Interviewer: The target is D-xylose 1-dehydrogenase from Alphaproteobacteria: MPNGRLEGKRALVTGAAGGLGAAIAARFVADGARVLLGDVDRARGEQLARDLGDRTVFVTLDVAAPPAWNKAMEIAATAWGGLDVLVNNAALASPIVPIEQRDPADWDRMMAINLGGPFLGARAALPVFRAGGGGVIVNVSSVAGLGQSGIMDPAYACSKAGLTMLTRIIAAQHARDGVRCNSVHPGPIDTPLARATYADTETLAQRLSRIPAGRFAQVEEVVAAIVYLASEESAYVTGVALGVDGGALVQ

The starting design is a 66-residue minibinder: MSIEDLNEKDQEKHVYAAKEAKKAGDAGDKNVPQKLMDTLRKLLPEKPESDLEALYQEIIQDFFNE

Modelled complex:
């Protein structure tokens, strides 16, 4: 316990109130980190902070809003004296909409959250990381961000592809500041809603046929990749796009 | 708000909405976003809009962006 993989790390996780974000936050605490939980869902976020205990603090954080990032950085400074890890997990998803039918306002909103958010997060966190002698950014992208072919929503896919390039740019520009920046690219995850919905085995079989491993990821398998990239175990790893997809992208 | 926050009857409604959205998407329906929200509003009329938006995003994330 005292020597967990993230012992003493001060982390901010966005989109932390549920799903993958909540799983990341819980695992970071179990590994010895302090975690600032950033989300727009205050009720769920505050409940998670109570459940995870005194190593966590909740902050209302719309990742598209620069003042919210300023407040998050102030809270990290006041509570813990700084920040070591930023996990950009908050995102909006979209059904597949043909490009000629894509509402420009929906496009702008997805770009603002999925790509603008991580940009604003890095912009806010980099001075804090520099003052502390380094830091780590982990960007949660998608297999869509590495050009998985097939039918993909253009706004979602472009926002996640942009995040792949942003990761490389930050890594290259700030390595001398002791900052590492990497992305993870999950494929489909075995969630409670997925389990409840895929009682129809024919539909599930069609989805699994696109995955060489023959199964969806467990949420813990995606979280494990994020822990590795946030930890000192990956000290020489920066600018990488790490697929966590059961082989979907290499087929 | 996610499926785990719902009572059993509301979970069944949420799963029904997810199946209908996936079926419509597979058939090439251009109006999945509007139809899914309309379905959630009809099936879960006592939920605030912010909860419905969260349930909408859960469905879309799990079934449409992979």
């Amino acid at each position: 316990m005292p020597n967990g993989r993230l012992e003493g790390k001060r982390a901010l996780v966005t989109g932390a109130a549920g799903g993958l974000g909540a799983a990341i936050a819980a695992r970071f605490v179990a590994d010895g980190a302090r975690v600032l939980l950033g989300d727009v869902d205050r009720a769920r976020g505050e409940q998670l902070a109570r459940d995870l205990g005194d190593r966590t603090v909740f902050v209302t954080l719309d990742v598209a809003a620069p003042p919210a990032w300023n407040k998050a950085m102030e809270i990290a400074a006041t509570a813990w004296g700084g920040l070591d890890v930023l996990v950009n997990n908050a995102a909006l998803a979209s059904p597949i909409v043909p490009i000629e039918q894509r509402d420009p306002a929906d496009w702008d909103r997805m770009m603002a959250i999925n790509l603008g958010g991580p940009f604003l997060g890095a912009r806010a966190a980099l001075p804090v990381f520099r003052a502390g002698g380094g830091g780590v950014i982990v960007n949660v992208s998608s297999v869509a961000g590495l050009g998985q072919s097939g039918i993909m929503d253009p706004a979602y896919a472009c926002s996640k592809a942009g995040l792949t390039m942003l990761t490389r740019i930050i890594a290259a520009q700030h390595a001398r500041d002791g900052v590492r920046c990497n992305s993870v690219h999950p494929g489909p995850i075995d969630t409670p809603l997925a389990r409840a919905t895929y009682a129809d085995t024919e539909t599930l079989a069609q989805r699994l046929s696109r995955i060489p491993a023959g199964r969806f990821a467990q949420v813990e398998e995606v979280v494990a990749a994020i822990v590795y990239l946030a930890s000192e175990e990956s000290a020489y790893v920066t600018g990488v796009a790490l697929g966590v997809d059961g082989g979907a992208l290499v087929q | 708000m996610s499926i785990e926050d719902l009572n059993e009857k509301d979970q069944e409604k949420h799963v029904y909405a997810a199946k209908e959205a996936k079926k419509a998407g597979d058939a090439g329906d251009k109006n999945v976003p509007q139809k899914l929200m309309d379905t959630l509003r009809k099936l879960l009329p006592e939920k605030p809009e912010s909860d419905l938006e969260a349930l909408y995003q859960e469905i879309i994330q799990d079934f449409f962006n992979e």

How does it sit?

Designer: Its third helix and tail lie across two target stretches, Leu92 to Pro95 and Thr191 to Tyr198. The binder's second helix helps cover the former, and its opening loop and first helix the latter. All structures and binding effects here are computed predictions, not laboratory measurements.

Interviewer: What does tryptophan in place of the binder's His14 do?

Designer: It is predicted to weaken binding. His14, in the first helix, rests against the target's Leu193. The variant has no reliable pose, so crowding by the larger ring is only a guess.

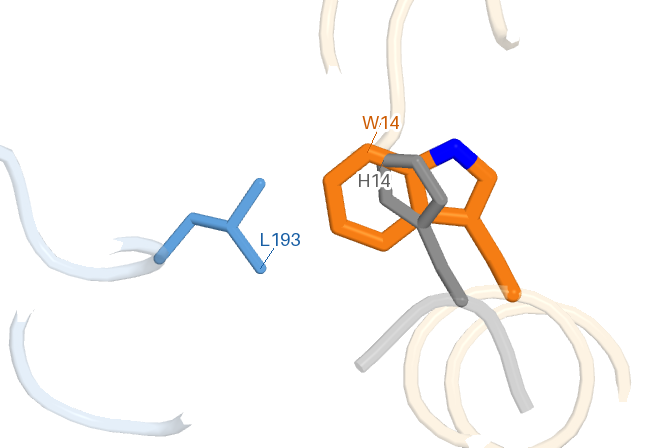
Tryptophan in place of His14 beside target Leu193, with the old side chain gray, the new one orange and the target blue. Only one of the repeated predictions is pictured each time, with dashes for its possible hydrogen bonds; the description keeps to bonds found in a majority of the models.

Interviewer: And arginine in place of Lys30, lysine in place of Ile59 and leucine in place of Phe64?

Designer: Together they are predicted to weaken binding greatly, so the start remains the running best. Ile59 and Phe64 cover the target's Leu193 and Pro95 respectively, while Lys30 grazes its Gln101. Putting a charge against leucine could be costly, but the variant cannot be placed with confidence, and no mutation is isolated.

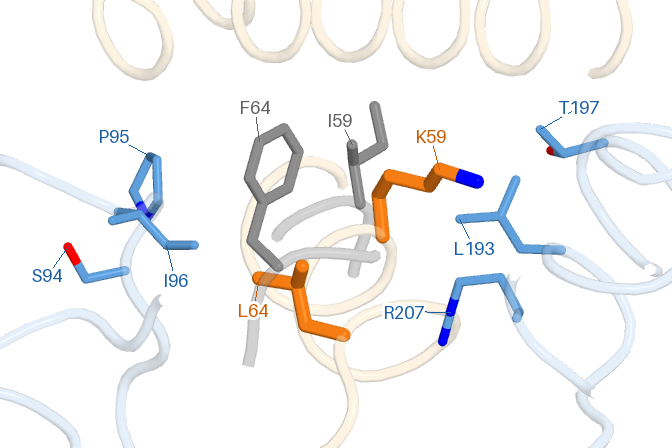
Leucine in place of Phe64 and lysine in place of Ile59, laid onto the earlier pose, near target Pro95 and Leu193.

Interviewer: What about alanine in place of Ile60?

Designer: This is predicted to strengthen binding greatly and becomes the running best. In the third helix, isoleucine meets the target's Ala93, Ser94 and Pro95. Alanine gives up Pro95, which binder Tyr56 now reaches, while binder Val15 gains target Thr197 and binder Pro33 gains target Val97. The smaller side chain probably lets the helices settle closer.

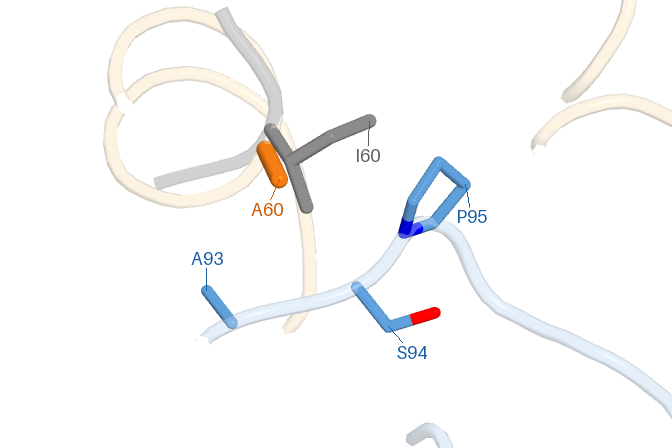
Alanine in place of Ile60, with target Ala93, Ser94 and Pro95.

Interviewer: How about tyrosine in place of both Ile3 and Glu4, with arginine in place of Glu66?

Designer: Predicted binding is essentially unchanged, so none is kept. Tyr3 adds the target's Ala196, but Tyr4 leaves its Pro192. Arg66 gains target Gly187 and a backbone hydrogen bond to target Arg207, while binder Asp62 loses such a bond. These gains and losses may cancel.

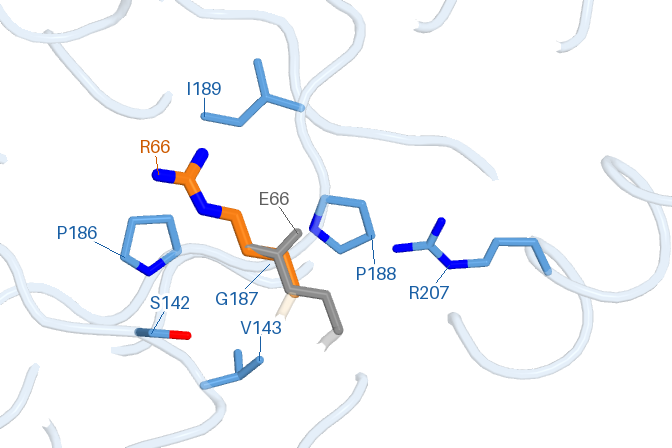
Arginine in place of Glu66, near target Gly187, Pro188 and Arg207.

Interviewer: And histidine in place of Tyr56?

Designer: The mutation is predicted to weaken binding. Either ring meets the target's Pro95, and binder Ala60 and Asp62 even gain contacts. Tyrosine's broader aromatic face may simply suit proline better.

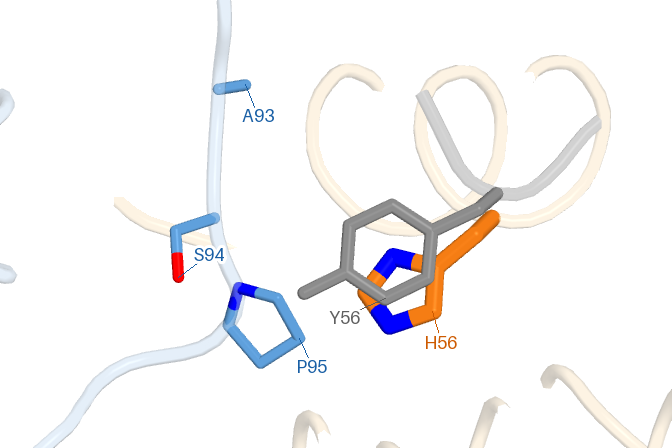
Histidine in place of Tyr56, with target Ala93, Ser94 and Pro95.

Interviewer: What happens with isoleucine in place of Lys22?

Designer: Binding is predicted to strengthen, making this the running best. The first-helix lysine skims the target's Tyr198, and isoleucine only brushes that area. Elsewhere, binder Asp26 gains a salt bridge to target Arg207, whose backbone partner switches from binder Asp62 to Phe63. Binder Gln61 also bonds to target Ala91, though Val15 loses target Thr197. Removing a positive charge near Arg207 plausibly helps it pair with Asp26.

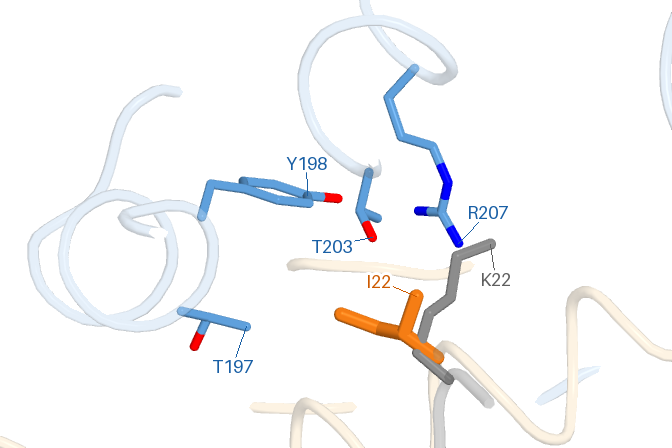
Isoleucine in place of Lys22, with target Thr197, Tyr198, Thr203 and Arg207.

Interviewer: What of tryptophan in place of Glu4, leucine in place of Ala18 and aspartate in place of Phe63?

Designer: That combination is predicted to weaken binding sharply, and no dependable pose emerges. Beforehand, Glu4 meets target Pro192, Ala18 grazes target Thr197, and Phe63 nestles among the target's Leu193, Ala194, Thr197 and Tyr198. Aspartate seems ill suited to that largely nonpolar patch, although any of the mutations could contribute.

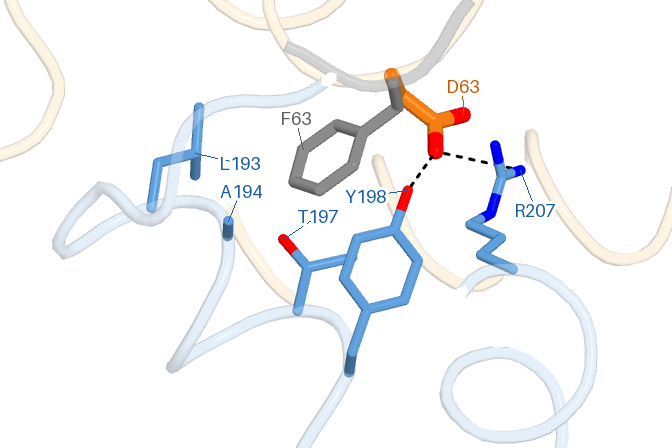
Aspartate in place of Phe63, near target Leu193, Ala194, Thr197 and Tyr198.

Interviewer: And phenylalanine in place of Met1?

Designer: Predicted binding holds level, and methionine stays. The ring lies against the target's Arg44, which methionine scarcely reaches, but extra contact at this chain end apparently adds little.

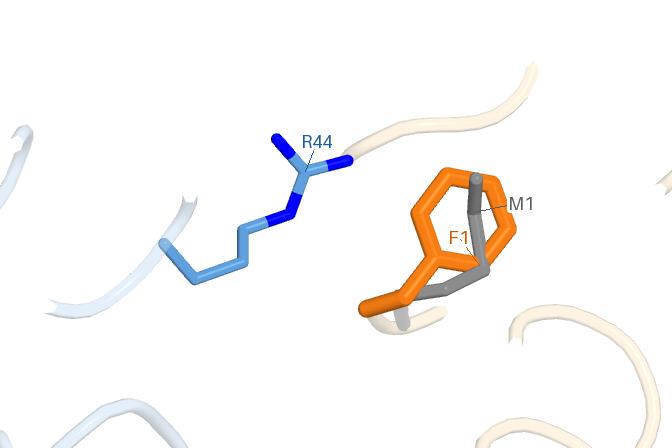
Phenylalanine in place of Met1, with target Arg44.

Interviewer: How does asparagine in place of Glu58 fare?

Designer: It is predicted to weaken binding. Glutamate leans from the third helix onto the target's Leu193, whereas asparagine hardly touches it. The shorter side chain probably offers too little hydrocarbon to cover the leucine.

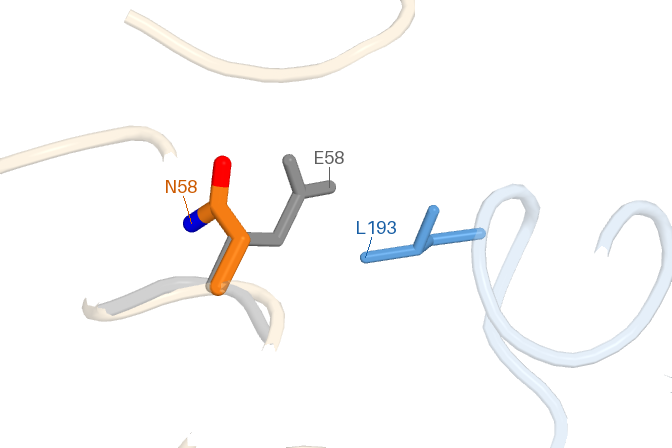
Asparagine in place of Glu58, with target Leu193.

Interviewer: And methionine in place of Val15?

Designer: Here binding is predicted to weaken greatly. Both residues meet the target's Ala196, and binder Phe64 adds target Ser94, so the contacts don't explain it. A long, flexible chain may fit less comfortably than compact valine.

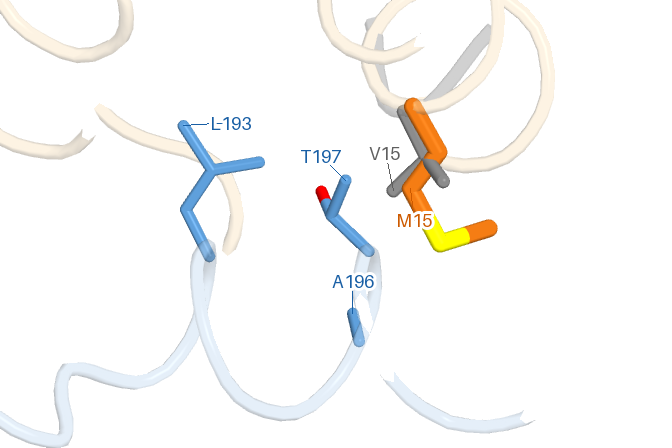
Methionine in place of Val15, with target Leu193, Ala196 and Thr197.

Interviewer: What about phenylalanine in place of Ile3, with asparagine in place of both Lys30 and Glu66?

Designer: These loop mutations are predicted to strengthen binding, and all join the running best. Phe3 keeps the target's Pro192 and Leu193 and adds its Ala196. Position 30 still meets target Pro98 and Gln101, and position 66 target Pro188. Wider nonpolar coverage may help, but the credit belongs to the set.

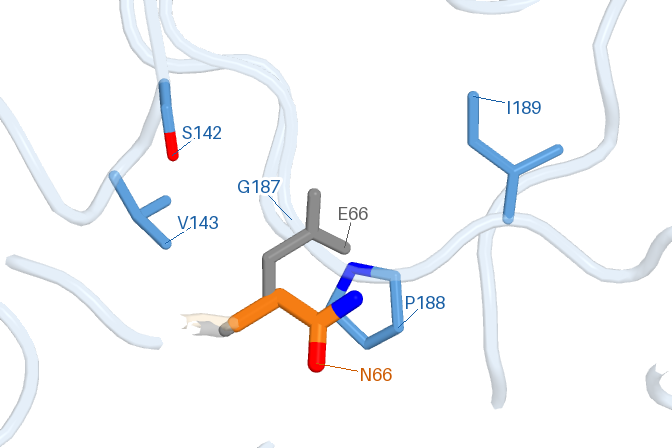
Asparagine in place of Glu66, near target Gly187, Pro188 and Ile189.

Interviewer: And isoleucine in place of Val15?

Designer: No real change in binding is predicted, so valine remains. Isoleucine keeps the contact with target Ala196. Like valine, it branches near the backbone, which may be why it is tolerated where methionine is not.

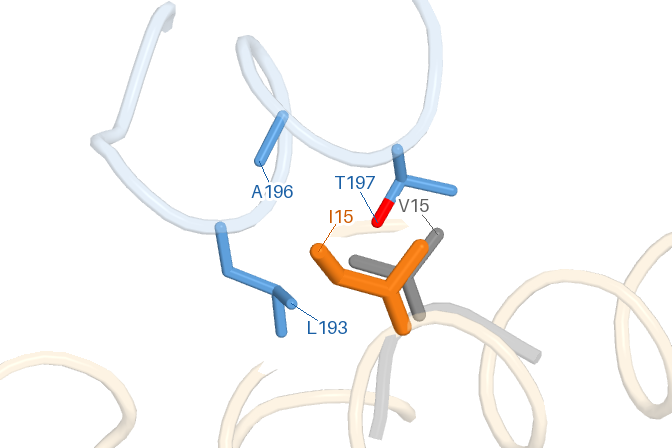
Isoleucine in place of Val15, with target Leu193, Ala196 and Thr197.

Interviewer: What does aspartate in place of Met1 do?

Designer: It is predicted to weaken binding severely. Like methionine, it only grazes the target's Arg44, despite the opposite charge. In the binder's tail, Asn65 trades its hydrogen bond to the target's Asp153 backbone for contacts with target Ala93 and Ser142, and Asn66 gains target Gly187. That distant shift doesn't clearly explain so large an effect.

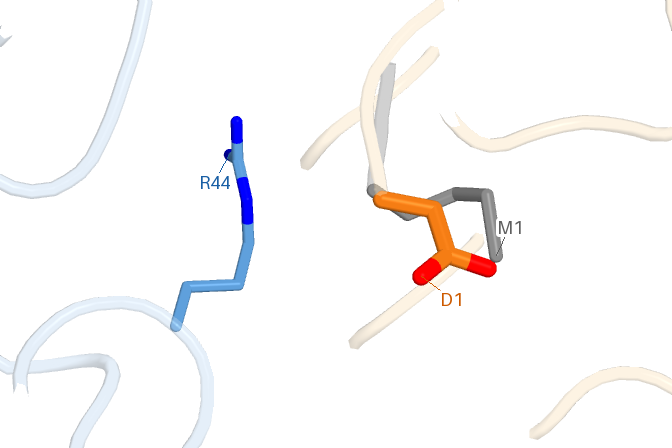
Aspartate in place of Met1, with target Arg44.

Interviewer: How about tyrosine in place of His14, serine in place of Pro33 and alanine in place of Gln61?

Designer: As a group they are predicted to weaken binding. Tyr14 retains target Leu193, Ser33 keeps target Pro95 but loses Val97, and Ala61 drops a faint contact with target Tyr156. Binder Ala60 gains target Pro95, and Asn65 makes the same trade. The cost cannot be pinned on one mutation.

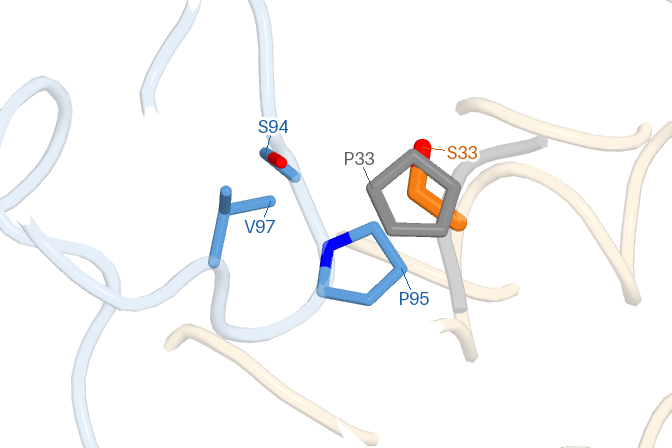
Serine in place of Pro33, with target Ser94, Pro95 and Val97.

Interviewer: And methionine in place of His14?

Designer: This variant is predicted to weaken binding. Methionine still meets the target's Leu193, but Asn65 again trades away target Asp153, and Phe63 loses its backbone bond to target Arg207. Those losses may outweigh the tail's new contacts.

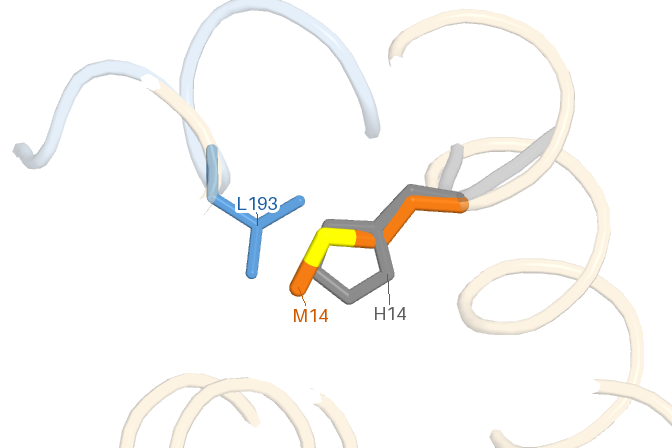
Methionine in place of His14, with target Leu193.

Interviewer: What about alanine in place of Ser2?

Designer: Predicted binding stays about the same, and serine is retained. Either residue makes only glancing contact with the target's Arg44, suggesting the hydroxyl matters little.

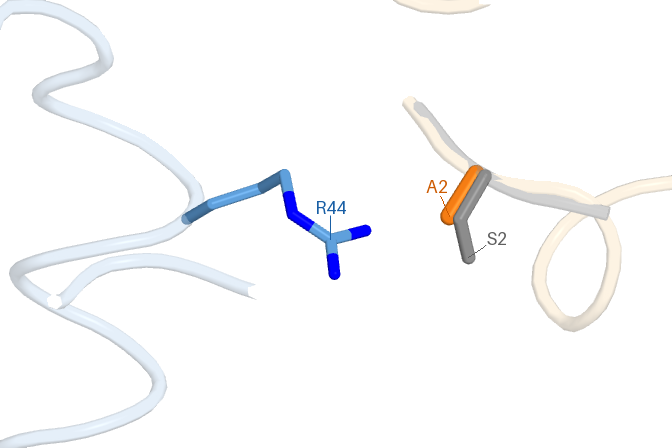
Alanine in place of Ser2, with target Arg44.

Interviewer: Which design comes out best overall?

Designer: The one carrying Phe3, Ile22, Asn30, Ala60 and Asn66, which together are predicted to strengthen binding greatly over the start, with a confidently modelled interface: MSFEDLNEKDQEKHVYAAKEAIKAGDAGDNNVPQKLMDTLRKLLPEKPESDLEALYQEIAQDFFNN

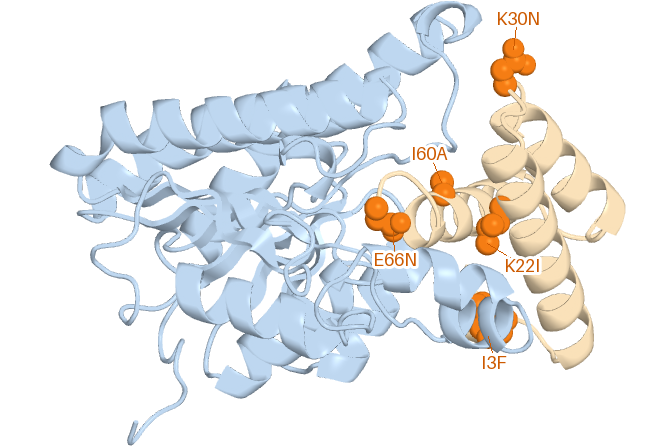
The final complex, with the target pale blue, the binder pale orange and side chains that differ from the start as orange spheres.

Interviewer: So what does this target want from a binder?

Designer: The predictions favor close nonpolar cover of two patches. Around the target's Ala93 to Val97, that means a small residue at binder position 60, with the rings of Pro33, Tyr56 and Phe64 on target Pro95. Around the target's Pro192 to Tyr198, it means aromatic Phe63 and perhaps Phe3, histidine at 14, a branched valine or isoleucine at 15, and glutamate's reach at 58. The evidence for positions 3, 33, 63 and 64 comes only from contacts and combined mutations.

They also favor an uncharged residue at 22, with Asp26 paired to target Arg207, and Asn65 bonded to the target's Asp153 backbone. They disfavor bulk at 60, tryptophan or methionine at 14, methionine at 15, histidine at 56, aspartate at 1 and, tentatively, charges at 59 or 63.